# Design review: a nanobody against a Streptomyces Psq helix-turn-helix domain

This site on a Psq-type helix-turn-helix domain from Streptomyces poses a mixed chemical problem. Nonpolar side chains lie among charged residues and glycine-containing loops, so a binder has to cover greasy surface without leaving polar groups buried and unpaired. All structures and outcomes here are computed from predicted interfaces, not measured.

Target sequence: MTTAALEEVRSWPGTVSIQKAASALGISRNQLSRLIRSGQSPVRTIEMGSHCRIVTASLARVLDGGEA

Starting nanobody: EVQLVESGGGLVQPGGSLRLSCAASGFTSIIVSEAWYRQAPGKGRELVAGIIRGRTTYYADSVKGRFTISRDNAKNTLYLQMNSLRPEDTAVYYCAARGLSSSPTDGGFVYWGQGTLVTVSS

Folding the sequences together gives this model.
Amino acid sequence: MTTAALEEVRSWPGTVSIQKAASALGISRNQLSRLIRSGQSPVRTIEMGSHCRIVTASLARVLDGGEA
Amino acid sequence: EVQLVESGGGLVQPGGSLRLSCAASGFTSIIVSEAWYRQAPGKGRELVAGIIRGRTTYYADSVKGRFTISRDNAKNTLYLQMNSLRPEDTAVYYCAARGLSSSPTDGGFVYWGQGTLVTVSS
């Protein structure tokens, strides 16, 4: 991930959809969704009933080689 | 030319161990995301384990606690240590990688190896 691409992720809203996060991680939406449901998500999430959002700062940290 | 070459597959008894290797060559930038997938006969390809920037790991529930993904940055090689193998782990295992400075929304793994067969049977 380049500095420019990482800066783009950091500019996203404070949370993003599972689809958008999966694209940034390079896996399918269904794969990321399954990881989230099994407690194995590589990034932090916020669950709101039947909805799940990805914490953008966590995604950016992981893509930059940090902790989730 | 980017190439991913898997090795380490073979026949092993239930409860045994294998270590798969995936040697990467031809990348001109940092590999951002790497993963192991597997495909058993008659089934779809499924994610086994992944690693992001050589650090953050994630695992399919079916292998958690038994498999460990890692990489050696100096050798540009991805590993999958498979312990406590079961007959249902029998599959062709593929490594996949995403490098390059593409848009963060241009998802998906770009490069795939040819696969290495793992057979777990008594």
């Amino acid at each position: 991930m380049t500095t420019a691409a990482l800066e783009e992720v950091r500019s996203w809203p404070g949370t993003v959809s599972i689809q958008k996060a999966a694209s940034a991680l390079g896996i399918s939406r269904n794969q990321l969704s399954r990881l989230i449901r099994s407690g194995q998500s590589p990034v932090r999430t916020i669950e709101m009933g039947s909805h799940c959002r990805i914490v953008t700062a966590s995604l950016a940290r992981v893509l930059d080689g940090g902790e989730a | 030319e980017v190439q991913l070459v898997e090795s380490g597959g073979g026949l092993v008894q239930p409860g045994g161990s294998l270590r798969l290797s995936c040697a990467a060559s031809g990348f001109t930038s940092i590999i951002v995301s790497e993963a192991w997938y597997r495909q058993a006969p008659g089934k779809g390809r499924e994610l086994v384990a992944g690693i992001i920037r050589g650090r953050t790991t994630y695992y399919a529930d079916s292998v958690k606690g038994r498999f460990t993904i890692s990489r050696d940055n100096a050798k540009n090689t991805l590993y999958l240590q498979m312990n406590s193998l079961r007959p249902e782990d029998t599959a062709v295992y593929y490594c996949a990688a995403r490098g390059l400075s593409s848009s963060p929304t241009d998802g998906g793994f770009v490069y795939w190896g040819q696969g290495t067969l793992v057979t777990v049977s008594s």

Numbering is sequential along each chain, not by an antibody scheme. Mutations are always in the nanobody, and target residues are labelled as such. Each candidate is built on and compared with the template, the best design so far.

At the start, CDR2 lies against target Pro42 and the target's C-terminal stretch, Val62 to Glu67. CDR3 meets the target's first helix and Trp12, while the framework reaches target Gln31, Leu35 and Gln40.

## CDR1 and the CDR2 face

The first candidate is Ile30→Pro, and the direction of predicted binding is upward. Neither side chain at this CDR1 position holds a steady contact, so proline may act by restricting the loop's shape. Leu100 now rests against target Met1, and the Ser101 backbone hydrogen-bonds to target Thr2, while Ser33 and Ile52 lose their contacts with target Leu25. This candidate becomes the template.

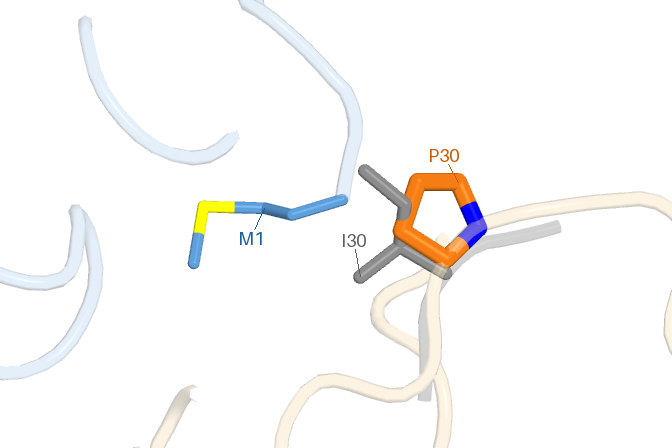
Ile30→Pro is shown with target Met1, the old side chain in gray, the new in orange and the target residue in blue. Each close-up shows one of several predicted models, with close polar atoms joined by dashes; the discussion ignores those that don't recur across predictions.

Incorporating Ile52→Tyr + Arg53→Asn + Tyr59→Phe is predicted to reduce affinity sharply. In the template's CDR2, Ile52 contacts target Val62, and Arg53 hydrogen-bonds to the backbone of target Leu63. Crowding at 52 or lost reach at 53 could be responsible, but the candidate cannot be placed reliably on the target, leaving no new contacts to interpret.

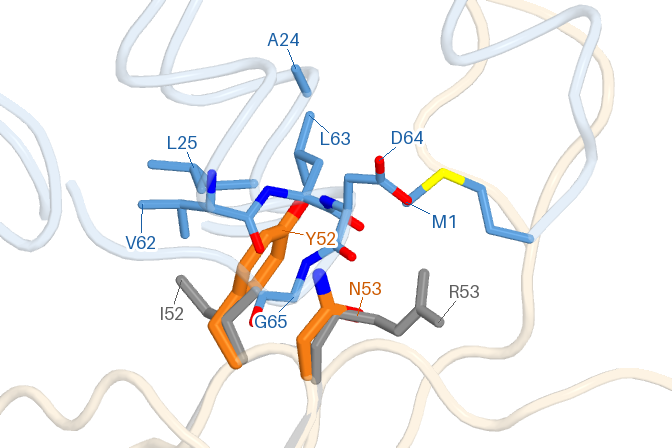
Ile52→Tyr + Arg53→Asn is overlaid on the template's pose, with target Met1, Ala24, Leu25 and Val62 to Gly65.

## CDR3 and CDR2, from the first helix to the tail

For Ser102→Phe, modelled binding shows a loss relative to the template. The CDR3 serine only grazes target Thr2 and Ala5, whereas phenylalanine lies against target Ala5, Glu8, Val9 and Trp12, the patch Pro104 covers in the template. The nanobody shifts, and Thr56 and Tyr58 lose contact with target Val62 and Pro42 respectively. Bulk here may disturb the fit elsewhere.

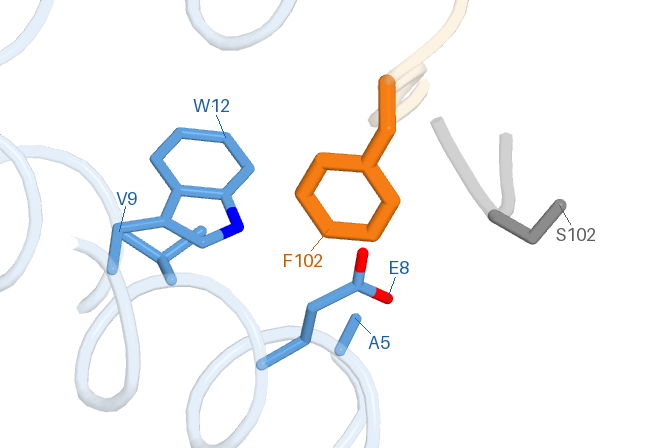
Ser102→Phe is shown with target Ala5, Glu8, Val9 and Trp12, the template overlaid on the new pose.

With Ile52→Val + Thr56→Ile + Leu100→Ile, predicted binding moves steeply downward. Position 52 trades target Val62 for Ile27, and position 56 keeps target Pro42 but also leaves Val62. In CDR3, position 100 moves from target Met1 to Ala5 and Leu63. The pose changes, and framework Tyr37 and Leu47 release target Gln31. These modest changes in side-chain shape cannot be blamed individually.

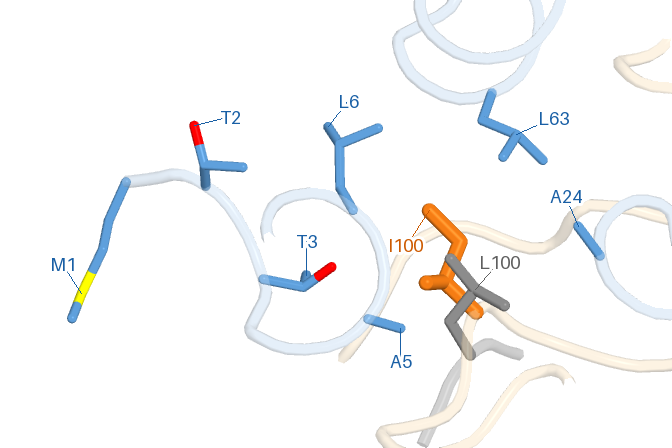
Leu100→Ile is shown with target Met1, Thr2, Thr3, Ala5, Leu6, Ala24 and Leu63.

Incorporating Arg55→Asn + Thr105→Ser + Gly107→Asn is expected to lower affinity greatly. Asn55 keeps the hydrogen bond to the backbone of target Gly65 but, being neutral, loses the salt bridge to target Glu67. In CDR3, Ser105 only brushes target Trp12 and Ser23, which threonine covers, while Asn107 takes up contact with that serine. The missing charge is one plausible cause, though it is not isolated.

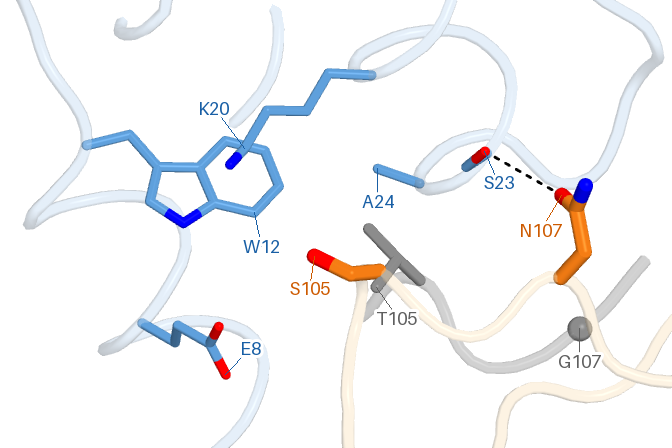
Thr105→Ser + Gly107→Asn is shown with target Glu8, Trp12, Lys20, Ser23 and Ala24.

Computed binding for Tyr59→Trp falls below the template's. Both rings sit at the edge of CDR2, scarcely reaching target Leu35 and Gln40, so local contacts do not explain the result. Farther away, Val32 and Leu100 leave target Met1, and Ser101 loses its bond to target Thr2.

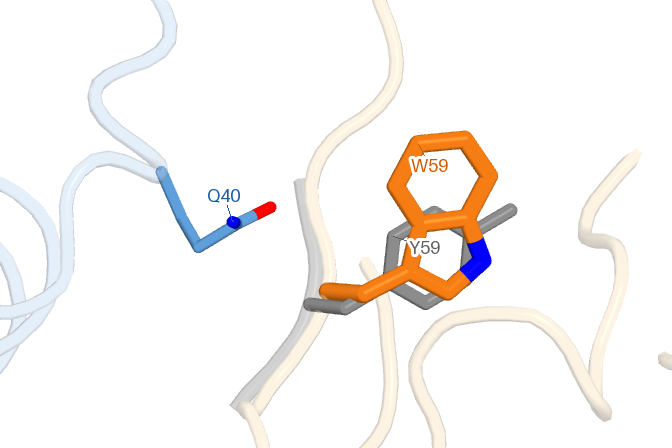
Tyr59→Trp is shown with target Gln40.

Pro104→Val sends predicted binding downward. Proline fits against target Ala5, Glu8, Val9 and Trp12; valine keeps only the tryptophan and adds target Ala24. Arg98 also loses its hydrogen bond to that alanine's backbone. Proline's compact ring and restricted backbone probably help hold CDR3 against the first helix.

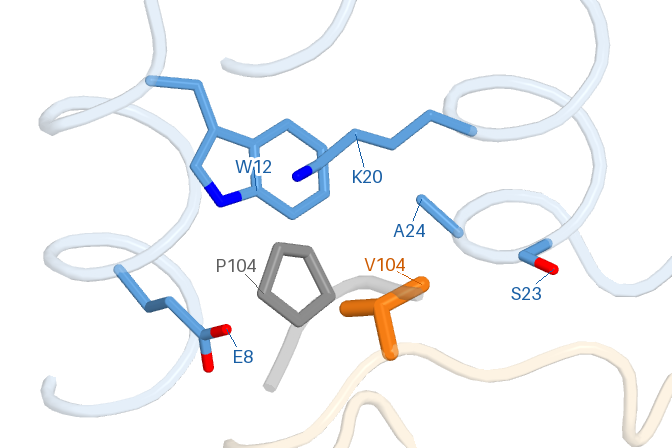
Pro104→Val is shown with target Glu8, Trp12, Lys20, Ser23 and Ala24, the template overlaid on the new pose.

Introducing Glu34→Met + Ser102→Val is predicted to reduce affinity. Position 34, in CDR1, has no stable contact in either form. Val102 gains packing against target Glu8 and Trp12, but the hydrogen bonds from Ser101 to target Thr2 and from Arg98 to target Ala24 disappear. A branched residue at 102 may unsettle the loop, although the pairing leaves that uncertain.

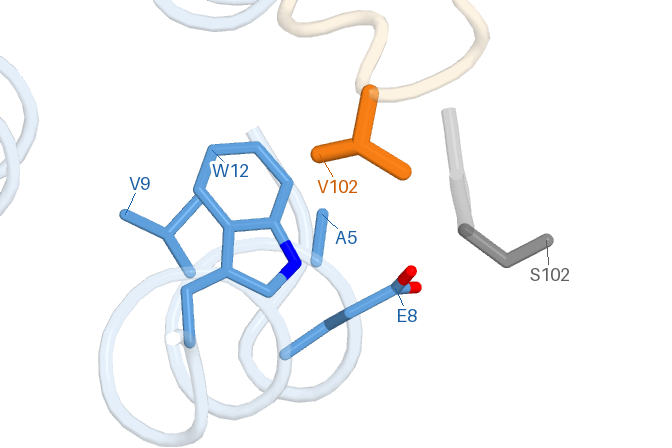
Ser102→Val is shown with target Ala5, Glu8, Val9 and Trp12, the template overlaid on the new pose.

For Thr105→Asn + Phe109→Asn, the result is a loss in modelled binding. Position 105 exchanges packing against target Trp12 and Ser23 for hydrogen bonds to target Glu8 and Lys20. Later in CDR3, Phe109 covers target Gly26 and Ile27, whereas Asn109 makes no lasting contact. The new polar bonds may not repay the nonpolar surface uncovered.

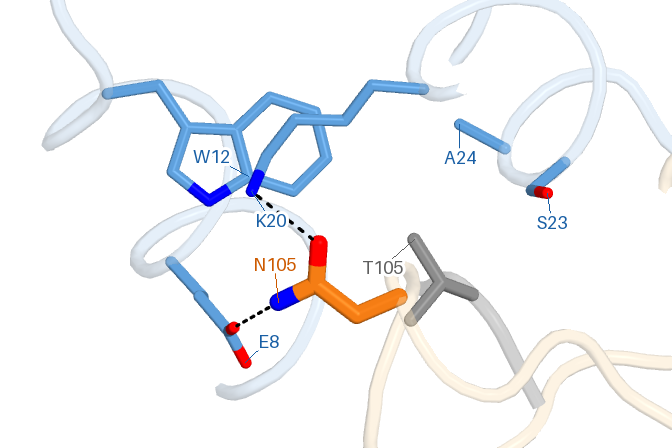
Thr105→Asn is shown with target Glu8, Trp12, Lys20, Ser23 and Ala24.

## CDR2 and the target's C-terminal stretch

With Arg53→Lys + Ser101→His, the predicted direction of binding is downward. Lysine keeps the charge and lies against target Leu63 and Gly65, but lacks arginine's hydrogen bond to that leucine's backbone. His101 only skims target Thr2, without the backbone bond that serine makes. Either missing bond could contribute.

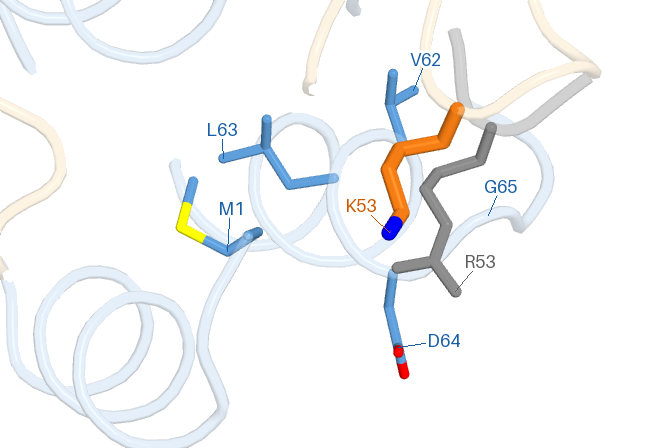
Arg53→Lys is shown with target Met1 and Val62 to Gly65.

Incorporating Ile52→Val + Tyr58→Arg + Ser103→Asp is expected to cut affinity severely. In the template, Ile52 meets target Val62, Tyr58 covers target Leu35 and Pro42, and Ser103 sits near target Glu8. No trustworthy bound arrangement emerges for the candidate. Less packing at 52, a charge against nonpolar surface at 58 and repulsion between acids at 103 are therefore only possibilities.

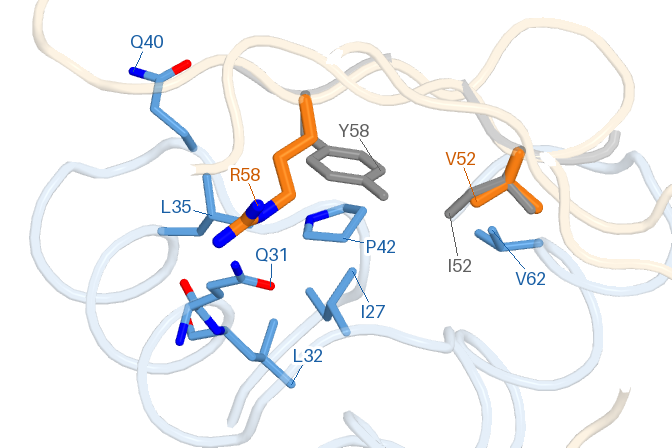
Tyr58→Arg + Ile52→Val is overlaid on the template's pose, with target Ile27, Gln31, Leu32, Leu35, Gln40, Pro42 and Val62.

Computed binding for Val32→Met + Arg55→His + Ser102→Phe comes out below the template's. Position 32, in CDR1, moves from target Met1 to Leu63. His55 bonds to the backbone of target Gly66 instead of Gly65 and touches target Glu67 without a salt bridge. Phe102 only grazes target Ala5 here. Since that mutation also loses alone, the other two are hard to judge.

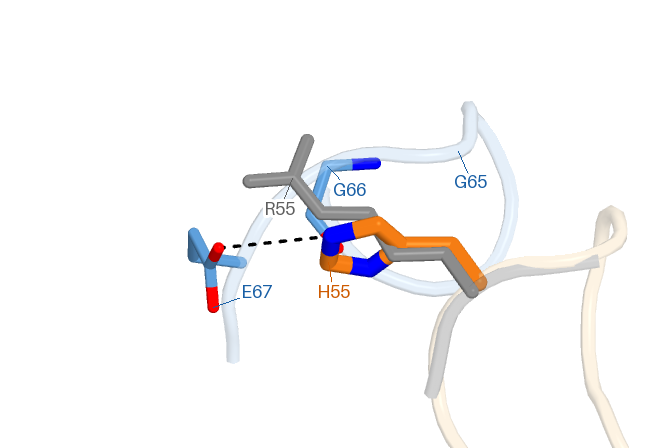
Arg55→His is shown with target Gly65, Gly66 and Glu67.

## The rim of the interface

Tyr59→Arg + Gly99→Asp moves predicted binding upward. Arg59, like tyrosine, hardly reaches target Leu35 and Gln40, and position 99 in CDR3 has no steady contact before or after. Elsewhere, Ser33 regains its bond to the backbone of target Leu25, and Pro104 adds packing and a backbone-to-backbone hydrogen bond with target Ala24. Arg98 loses its bond to that alanine, and Val32 and Leu100 leave target Met1. The benefit seems indirect and cannot be assigned to either mutation. Both enter the template.

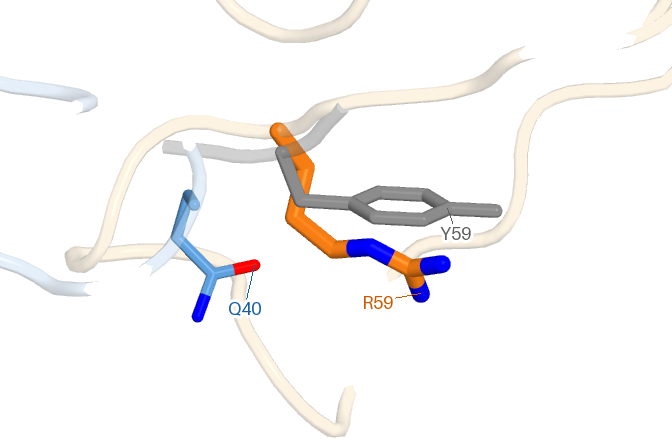
Tyr59→Arg is shown with target Gln40.

Incorporating Glu34→Met + Thr105→Ser + Val110→Pro is predicted to boost affinity. In this template Thr105 only brushes target Glu8, Trp12 and Ser23, whereas Ser105 hydrogen-bonds to that glutamate, a natural partner for a small hydroxyl. Positions 34 and 110 have no steady contacts in either form, and Arg53 loses its bond to target Leu63. The new bond may help, as may stiffening of the CDR3 base by proline. Met34 and Ser105 both appear in earlier losing combinations, so context may matter. All three mutations are carried forward.

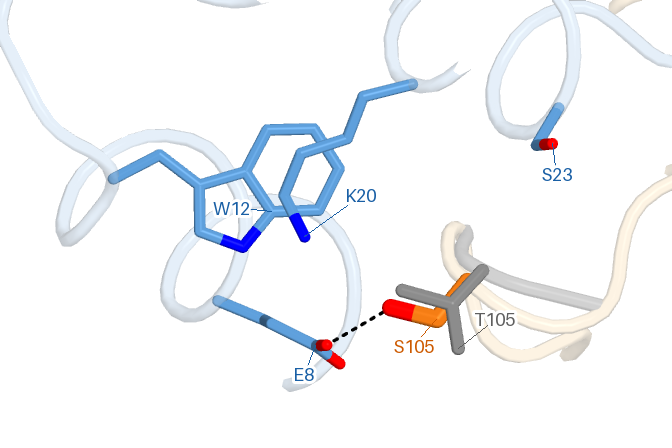
Thr105→Ser is shown with target Glu8, Trp12, Lys20 and Ser23.

## The nonpolar patches around target Trp12 and Leu63

For Pro104→Leu, modelled binding shows a large loss against the template. Leucine still contacts target Ala5, Glu8, Trp12 and Ala24, but misses target Val9 and lacks the backbone bond to target Ala24. Ser105 also loses its bond to target Glu8, and Leu100 leaves target Leu6. As with valine, nonpolar character alone seems unable to replace proline's geometry.

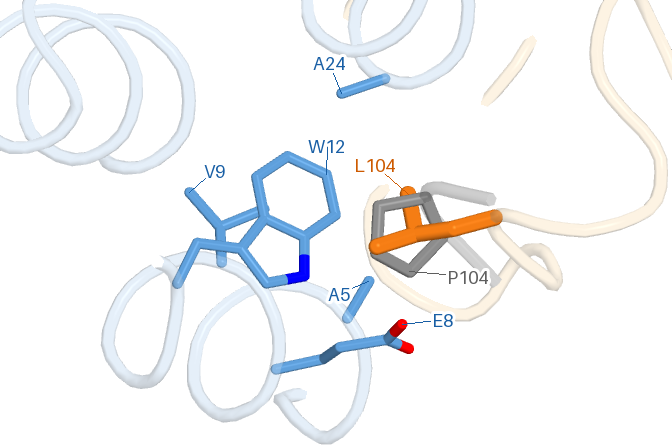
Pro104→Leu is shown with target Ala5, Glu8, Val9, Trp12 and Ala24.

With Arg53→Tyr, predicted binding turns sharply downward. Arginine in this template simply rests against target Val62, while tyrosine contacts target Leu63 and Gly65 and hydrogen-bonds to the leucine's backbone. These contacts do not explain the loss. Removing a positive charge near the acidic tail may matter, but that is conjecture.

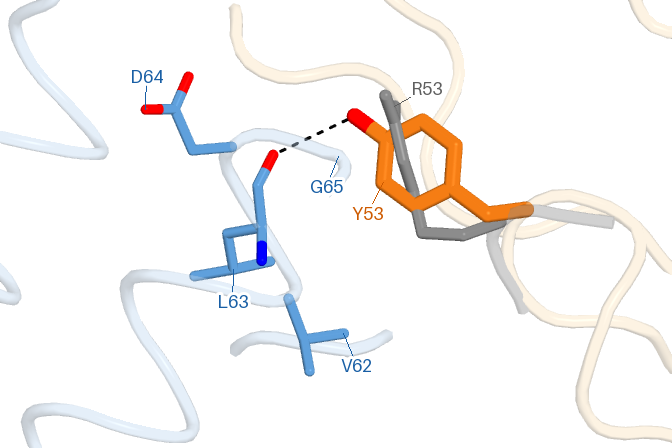
Arg53→Tyr is shown with target Val62, Leu63, Asp64 and Gly65.

Introducing Ser33→Tyr + Tyr58→Ile + Leu100→Ser is expected to weaken affinity greatly. Tyr33 keeps the bond to the backbone of target Leu25 and adds packing there. Position 58 leaves target Ile27, Gln31 and Leu35 for Leu25 and Pro42, and Ser100 gives up leucine's contacts with target Leu6 and Leu63. The nanobody shifts, with Ile52 leaving target Leu25 and Ile27. Disrupted nonpolar packing is a likely cause, with no single mutation isolated.

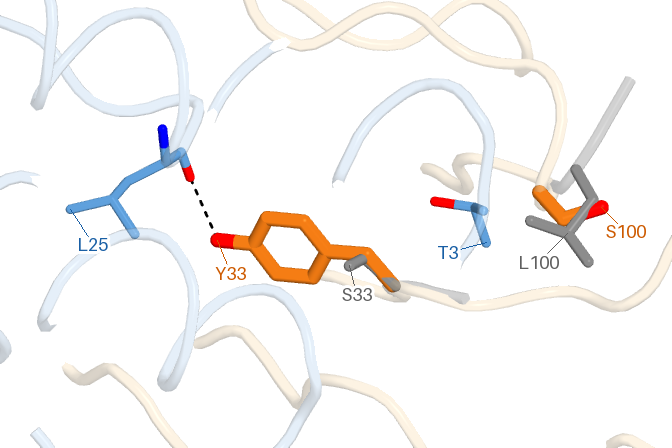
Leu100→Ser + Ser33→Tyr is shown with target Thr3 and Leu25, the template overlaid on the new pose.

## The whole interface

The best design in the series carries Ile30→Pro + Glu34→Met + Tyr59→Arg + Gly99→Asp + Thr105→Ser + Val110→Pro. Its predicted binding ranks far above the start, and its interface is modelled with confidence.

Final nanobody: EVQLVESGGGLVQPGGSLRLSCAASGFTSPIVSMAWYRQAPGKGRELVAGIIRGRTTYRADSVKGRFTISRDNAKNTLYLQMNSLRPEDTAVYYCAARDLSSSPSDGGFPYWGQGTLVTVSS

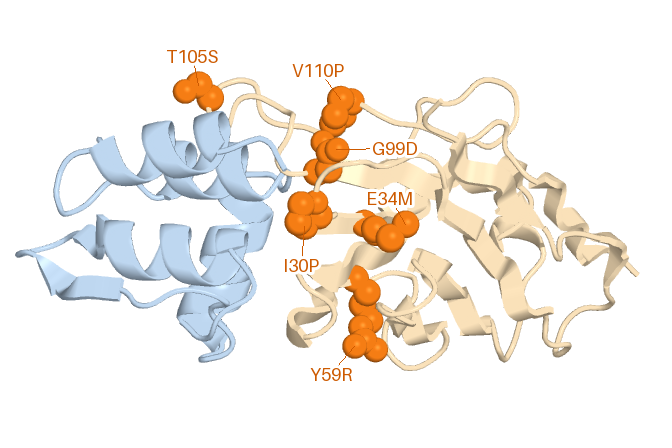
The final complex is shown with the target in pale blue, the nanobody in pale orange and side chains that differ from the start as orange spheres.

The predictions favor proline at 104, fitted against the target's first helix and Trp12, with its backbone bonded to target Ala24. The preferred design also has aliphatic side chains at 32 and 100 against target Leu63, and at 52 against target Leu25, Ile27 and Pro42. Thr56 meets target Leu35 and Pro42, aromatic Tyr58 covers target Ile27, Gln31 and Leu35, and Phe109 lies over target Gly26.

Around this packing, the favored polar contacts are small hydroxyl residues at 33 and 105, bonded to the target's Leu25 backbone and Glu8 respectively, and a salt bridge from framework Asp61 to target Arg34. Arginine is preferred at 53, beside target Val62, and at 55, bonded to the backbone of target Gly65 and Gly66. Among these contact positions, only 53 and 104 are tested by single mutations, so the other preferences are less certain.

The predictions argue against replacing Pro104, adding bulk at 102, or placing tyrosine at 53 or tryptophan at 59. They favor keeping the central packing intact and adjusting its margins, where most of the retained mutations make little or no direct contact with the target.